# A minibinder against a Stenotrophomonas DUF5710 protein

The starting design was a 65-residue minibinder that laid two helices against a DUF5710 domain-containing protein from Stenotrophomonas. All structures and effects on binding were computed, not measured.

Target sequence: MMAQYFHVPYSDKDKARELGARFDGDTKHWYADTVECIEKMRLHFDPITNPNPITTLIGEDRTFGGNHLHITMVPMSCWMRSVKACLDPSDWKRLSAGLRQRSNHTCELCGAKEDQKRSEYLDVIARWEYSDTGNVQTLKRFVSACQMCVRATNYGYSKLTSSETEVRHHFKATNGCDDDFLDKHIIEAFGLWTQRSANNQKWTMDLSLLSNNGIRLANKGGA

Starting binder: MDLEEYYEKELLKISIRIDALIRMYWELKDNNKNEEAQKILKEKIEELEKEFNELLEEKKEYRKR

Predicted starting complex, target first:
Amino acid sequence: MMAQYFHVPYSDKDKARELGARFDGDTKHWYADTVECIEKMRLHFDPITNPNPITTLIGEDRTFGGNHLHITMVPMSCWMRSVKACLDPSDWKRLSAGLRQRSNHTCELCGAKEDQKRSEYLDVIARWEYSDTGNVQTLKRFVSACQMCVRATNYGYSKLTSSETEVRHHFKATNGCDDDFLDKHIIEAFGLWTQRSANNQKWTMDLSLLSNNGIRLANKGGA
Amino acid sequence: MDLEEYYEKELLKISIRIDALIRMYWELKDNNKNEEAQKILKEKIEELEKEFNELLEEKKEYRKR
Repeated sequence: MMAQYFHVPYSDKDKARELGARFDGDTKHWYADTVECIEKMRLHFDPITNPNPITTLIGEDRTFGGNHLHITMVPMSCWMRSVKACLDPSDWKRLSAGLRQRSNHTCELCGAKEDQKRSEYLDVIARWEYSDTGNVQTLKRFVSACQMCVRATNYGYSKLTSSETEVRHHFKATNGCDDDFLDKHIIEAFGLWTQRSANNQKWTMDLSLLSNNGIRLANKGGA
Repeated sequence: MDLEEYYEKELLKISIRIDALIRMYWELKDNNKNEEAQKILKEKIEELEKEFNELLEEKKEYRKR
């Protein structure tokens, strides 16, 4: 019998375990592998039809931006349209799980290894190309990155959360750079953001990387 | 400081704060704190975006002179 996967909110993990379900660390979904458990789980949770991770994206430029940290800048007109926000949650889970498997659960930027025992999981970062010809924002690749690298790309947030010193140290160590380089990078990143956000500039989002690989785009803009 | 430099510095300050709040918004959303995320969006992010656009327009008008 094939295992049946279920959507189980984190707050209900103890209930799923009580019913006899097991957690699949690769798919990040709970599953039941006996008829009895499947029937019990159906009384509480919605089943998932396809839990398989997406490990390959045909057409992805995995060299885009290299394996360096960049301060991530999404223009004002684009930030509500993150890849995660554009996808059905189950497809985002499949994509993010597959991309973490693809990196062998190792940060592609700093080399830190995922530690599932301590709940230290990689995040998946989108990298975008911005073209002035027609104002197109193109999804070029994903990078699996540890929490410290993600925090290092969120420079403005580090100032708000009083973690700037830690974030700066990690950025410099990972990229092999000094404070002068980092300070120039910060100014350049926010300068580009200002330019791309000016005059209510609209950017056309090109997510063909996802749709050409059969990944559904969810339309949640009206809700 | 001349007026052009003033605009550039003020725009930088606002942009850093907007970026920080956008990251906070998504962190709240990712942790199922949707009401807090909407509060940050409506009370802080949208106001700062308005200020940013107003300051940009002021700079644009100054340059026409």

Helix 1 supplied most of the interface. Binder Leu12, Ser15, Ile16 and Asp19 gathered around target Phe190, while binder Arg23 lay against target Asn154 and Tyr157. Both helices touched target Trp79, and Phe52 on binder helix 2 rested on target Met76, Trp193 and Thr194.

## Helix 1 and its neighbours on helix 2

The first variant combined Ser15Ala, Ala20Gly, Arg23Phe and Asn53Gln, and its predicted hold on the target was far firmer than the starting design's. Phe23 kept the arginine's partners and added target Val150, plausibly suiting a nonpolar ring. Ala15 stayed on target Phe190 and Trp193, while Gly20 only grazed the surface. Gln53 hydrogen-bonded to the backbone of target Ser197, as binder Asp19 now did to that of target Tyr155. No mutation could be credited alone, and all four were carried into the running best.

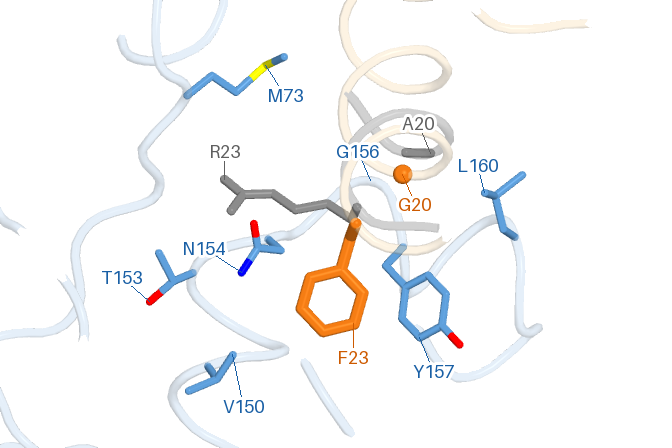
Arg23Phe and Ala20Gly near target Val150, Asn154, Gly156 and Tyr157, with old side chains gray, new ones orange and target residues blue. Throughout, dashed lines are the polar contacts of just the one model drawn; the text counts only contacts that most of the models share.

The binder with Ile16Gln and Trp26Met was expected to bind less avidly than the running best. Gln16 still met target Lys159 and Phe190, but with a more polar side chain. Met26 kept target Trp79 and lost Met80, suggesting that the broad indole covered this patch better.

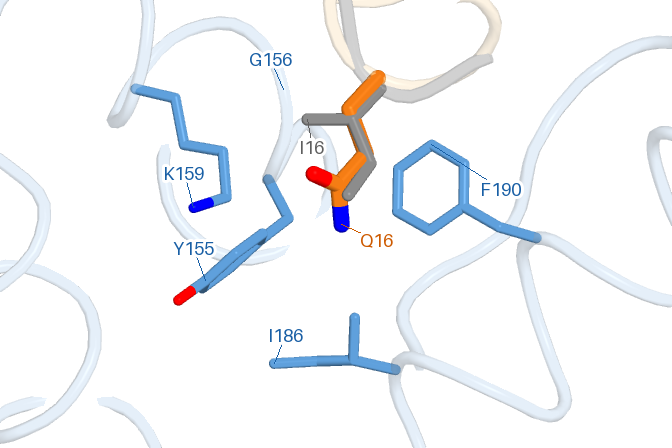
Ile16Gln beside target Lys159 and Phe190.

The Asp19Tyr and Ile45Tyr variant was modelled as a severely compromised binder. Tyr19 gave up the aspartate's hydrogen bonds to the backbone of target Tyr155 and Gly156, perhaps because the ring did not fit there. Tyr45 hydrogen-bonded to target Trp79, but binder Glu49 lost its own bond to that residue.

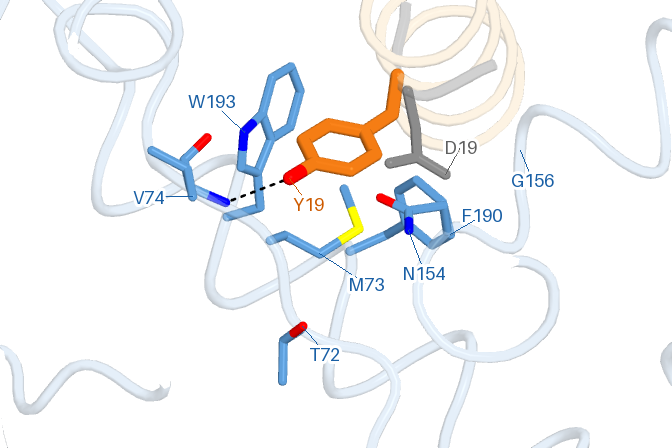
Asp19Tyr among target Met73, Asn154, Gly156 and Phe190.

For predicted binding, the combination of Ile18Glu, Leu21Arg, Leu41Ile and Glu49Tyr was very harmful. No reliable placement emerged, so the new contacts were unknown. Binder Ile18 had leaned on target Trp193 and binder Leu21 on target Leu160, and charges may have suited those nonpolar partners poorly.

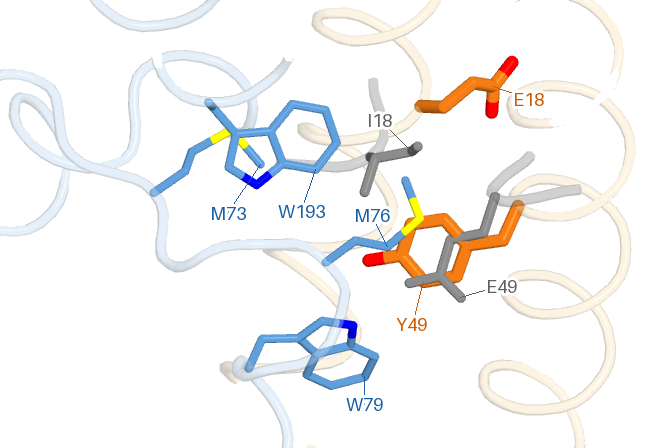
Glu49Tyr and Ile18Glu, laid onto the earlier design's pose, near target Met76, Trp79 and Trp193.

Ala15Ile with Met24Lys left a weaker predicted binder. Both positions kept their partners, but binder Ile18 slipped off target Trp193, and binder Tyr25 and Trp26 came away from target Trp79. The branched isoleucine may have shifted the helix, although the lysine's charge beside target Leu160 could also have mattered.

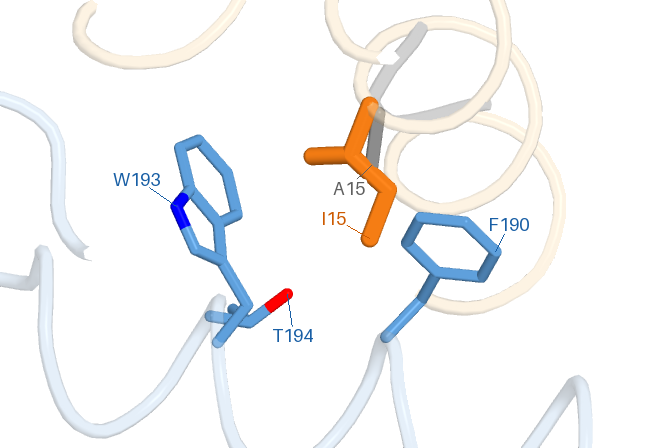
Ala15Ile against target Phe190, Trp193 and Thr194.

With Ala15Leu, Leu21Phe, Phe23Tyr and Phe52Ser, computed binding was sharply down from the running best. Leu15 and Phe21 retained their positions' contacts, whereas Tyr23 lost target Val150. Ser52 merely brushed target Trp193, where phenylalanine had also covered Met76 and Thr194, probably leaving nonpolar surface exposed.

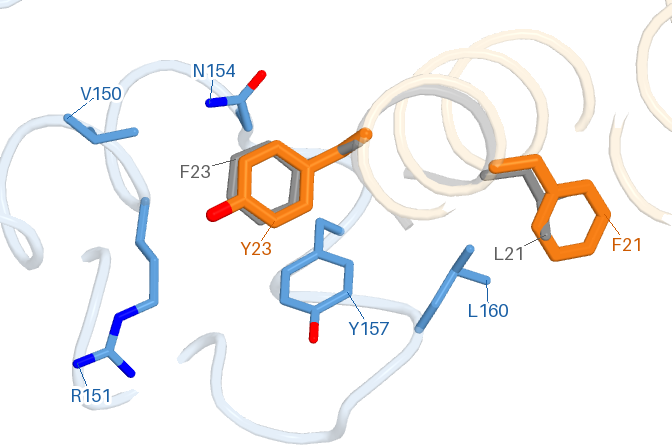
Phe23Tyr and Leu21Phe near target Val150, Asn154, Tyr157 and Leu160.

## Around target Trp79 and Asn154

Judged against the running best, the Leu41Ile and Ile45Tyr variant had a much looser predicted hold. Ile41 lost touch with target Trp79. Tyr45 again hydrogen-bonded to that tryptophan while binder Glu49 stopped doing so, and the salt bridge from binder Asp30 to target Lys84 disappeared. Both variants with Tyr45 fared badly, suggesting crowding, though neither isolated it.

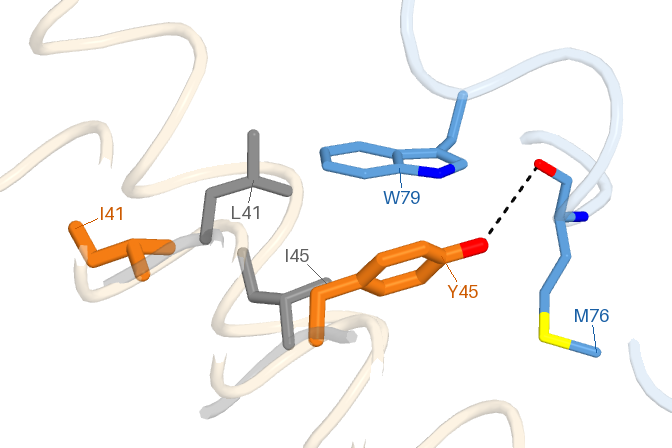
Ile45Tyr and Leu41Ile beside target Met76 and Trp79.

The binder with Asp19Ala, Phe23Ser, Met24Arg and Gln53Asn was expected to bind about as avidly as the running best, which stayed in place. The hydrogen bonds from binder positions 19 and 53 to the target backbone were gone. However, Ser23 and the backbone of Ala19 bonded to target Asn154, and binder Glu27 to target Tyr157. This alternative polar network may have offset the losses.

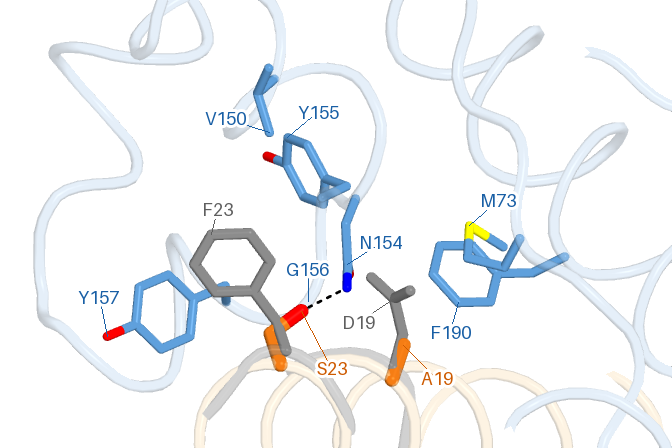
Asp19Ala and Phe23Ser around target Asn154, Tyr155, Gly156 and Tyr157.

The Trp26Val and Glu49Ile variant behaved as a compromised binder in the predictions. Val26 touched target Ser82 instead of Trp79 and Met80. Ile49 stayed on target Met76, but its side chain could not hydrogen-bond to Trp79. Thinner coverage of that tryptophan was a plausible cause.

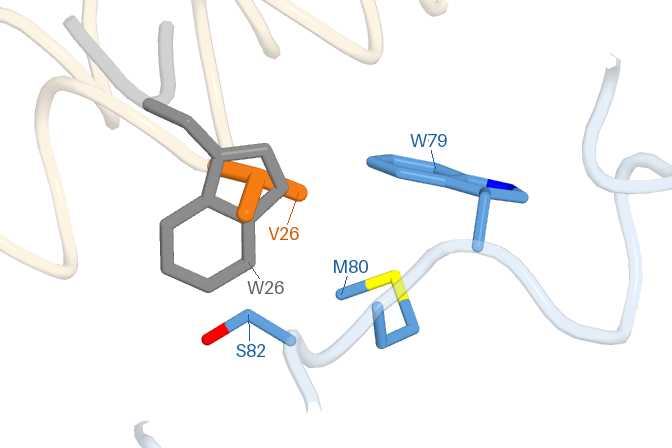
Trp26Val near target Trp79, Met80 and Ser82.

## Around target Gly156, Phe190 and Thr194

Leu12Gln together with Gly20Met was very harmful to modelled binding, and the binder could not be placed with confidence. Binder Leu12 had offered a nonpolar contact to target Phe190, which glutamine would likely match poorly. Binder Gly20 had faced target Gly156, Tyr157 and Leu160, where methionine may have lacked room.

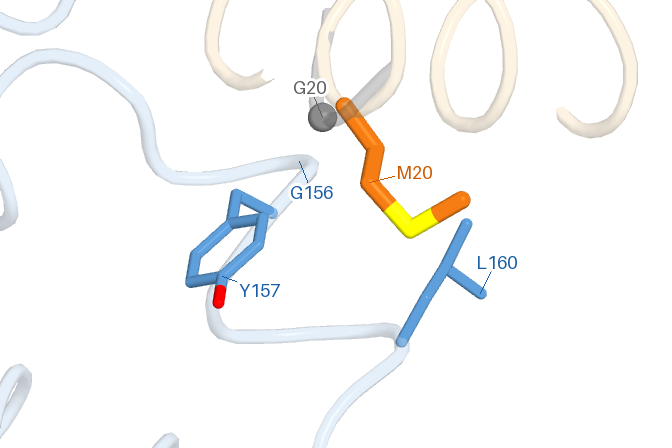
Gly20Met facing target Gly156, Tyr157 and Leu160.

Phe23Trp and Phe52Tyr left a far weaker predicted binder. Trp23 gained a hydrogen bond to target Asn154, and Tyr52 one to target Thr194. Yet Trp23 lost target Val150, and binder Asp19 lost its bond to target Tyr155. The larger rings may have disturbed the fit more than their new bonds repaid.

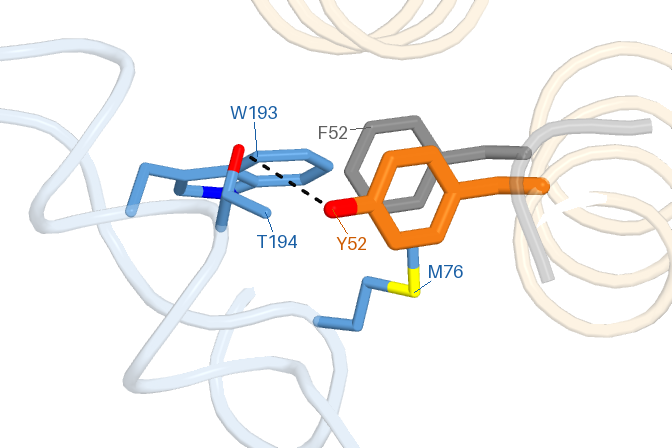
Phe52Tyr against target Met76, Trp193 and Thr194.

With Ala15Asn and Arg17Glu, computed binding fell steeply. Asn15 hydrogen-bonded to target Thr194 and the backbone of Phe190, while binder position 17 remained peripheral. Elsewhere, links to target Tyr155 and Lys84 were lost. Burying an amide against aromatic rings may have been costly, though the charge reversal could not be excluded.

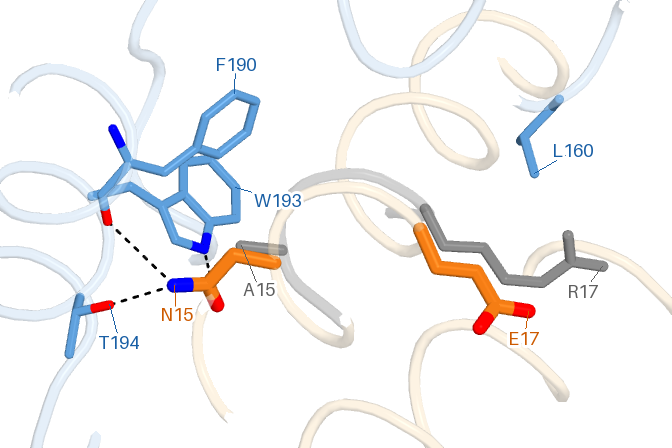
Ala15Asn and Arg17Glu with target Leu160, Phe190, Trp193 and Thr194.

The variant carrying Leu12Tyr, Ile16Ala, Tyr25Asn and Glu49His had a far looser predicted hold than the running best. Tyr12 additionally reached target Lys159 and Ile186, but Ala16 lost target Phe190, Asn25 lost target Met80, and His49 made no bond to target Trp79. The shorter side chains at 16 and 25 probably uncovered useful nonpolar surface.

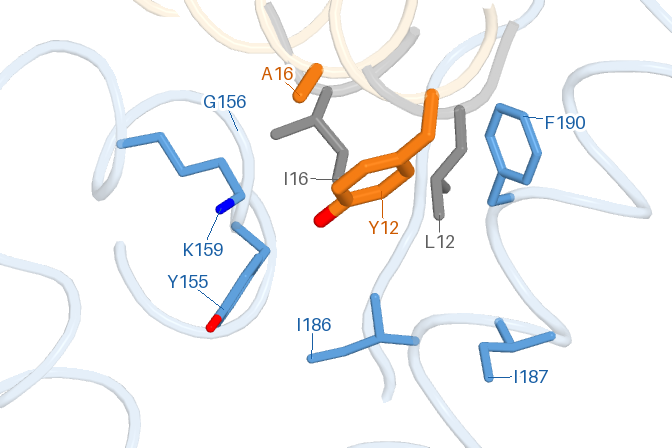
Ile16Ala and Leu12Tyr near target Lys159, Ile186 and Phe190.

## Helix 2 and the adjoining face of helix 1

The binder with Lys42Tyr and Glu49Asn was expected to bind more avidly, and it became the running best. Where the lysine had made no lasting contact, Tyr42 lay on target Trp79 and Met80, natural partners for an aromatic ring. Asn49 hydrogen-bonded to target Asn200 instead of Trp79, which bonded to binder Glu46. These gains apparently outweighed binder Trp26 and Leu41 no longer resting on the tryptophan.

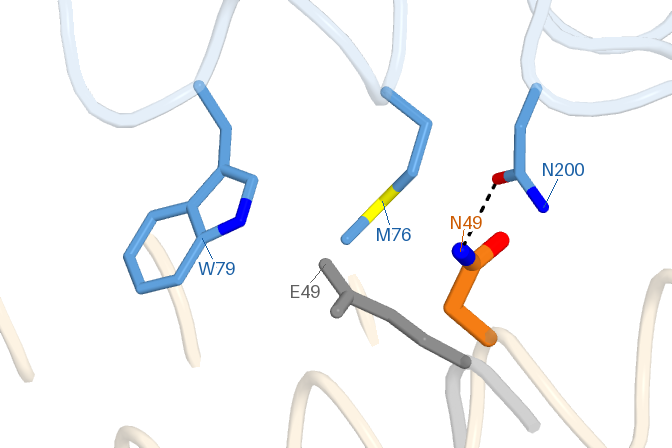
Glu49Asn among target Met76, Trp79 and Asn200.

The Ile22Met and Phe52His variant was modelled as an improved binder, and both mutations were carried forward. The longer, flexible Met22 kept target Trp79 and added Met73 and Met76. His52 held a ring against target Trp193 while hydrogen-bonding to Thr194, although the recent bonds from binder Glu46 and Asn49 lapsed. Tyrosine at 52 had also bonded to target Thr194 in a much poorer variant, so the gain may have come from histidine's smaller size or from Met22.

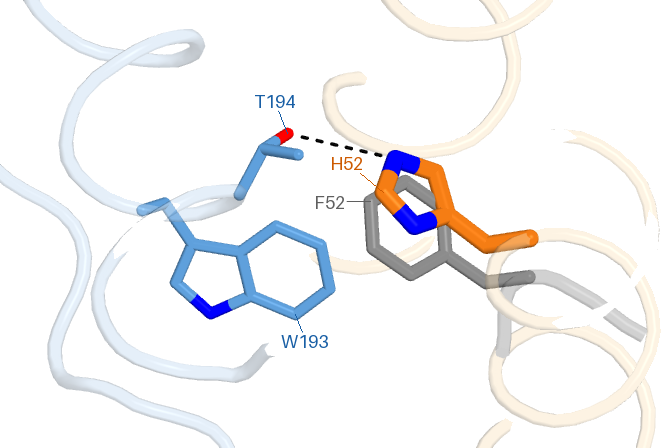
Phe52His beside target Trp193 and Thr194.

For predicted binding, the set Leu12Phe, Arg17Lys, Glu46Pro and Gln53Lys was very harmful. Phe12 added target Ile186 and Lys17 skimmed target Leu160, but Pro46 and Lys53 made no stable contact. Binder Ile18 and Met22 lost target Met73, and binder Asp19 its bond to target Tyr155. Proline, lacking a backbone amide hydrogen, may have distorted helix 2.

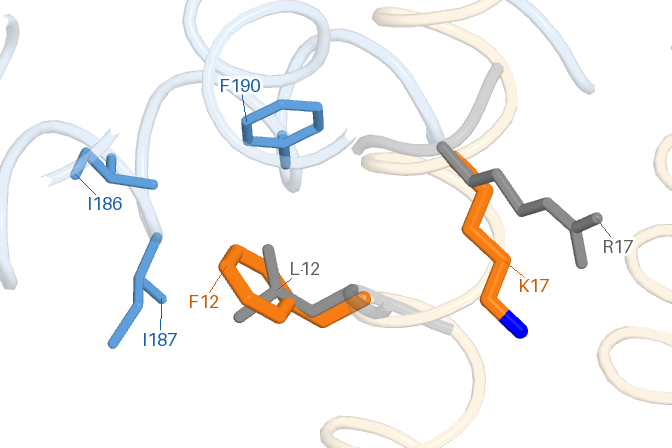
Leu12Phe and Arg17Lys with target Ile186, Ile187 and Phe190.

## The interface as a whole

The best design overall carried Ser15Ala, Ala20Gly, Ile22Met, Arg23Phe, Lys42Tyr, Glu49Asn, Phe52His and Asn53Gln. It was predicted to bind far better than the start, with a confidently modelled interface.

Final binder: MDLEEYYEKELLKIAIRIDGLMFMYWELKDNNKNEEAQKILYEKIEELNKEHQELLEEKKEYRKR

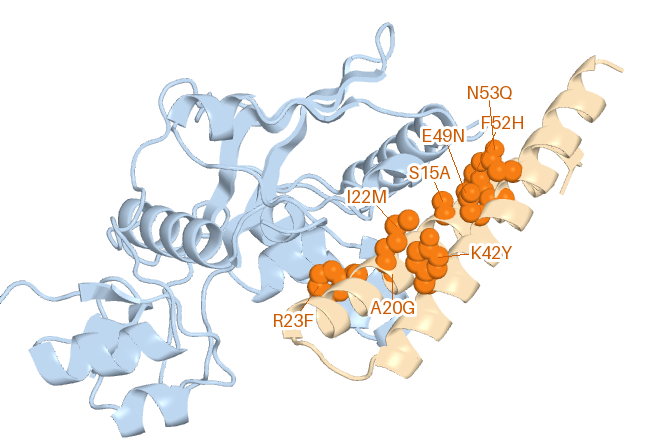
The final complex, with the target pale blue, the binder pale orange and side chains that differ from the start as orange spheres.

The predictions favored nonpolar coverage of the target's aromatic patches, although mutations always came in groups and individual preferences remained inferences. Around target Phe190 and Trp193, that meant binder Leu12, Ile16 and Ile18 with a small Ala15. Around target Trp79 and Met80, it meant rings at binder positions 25, 26 and 42, supported by Met22 and Ile45. Along target Asn154 to Tyr157, they favored binder Asp19 bonding to the backbone beside a tiny Gly20 and Phe23, though a variant with Ala19 and Ser23 did about as well. A compact ring at binder position 52 suited target Trp193 and Thr194.

The predictions disfavored variants with bulk at binder positions 15, 19, 20 or 45, smaller side chains at 26, charges at 18 and 21, or proline within helix 2. Extra hydrogen bonds alone did not ensure better predicted binding, and appeared most useful alongside added nonpolar packing.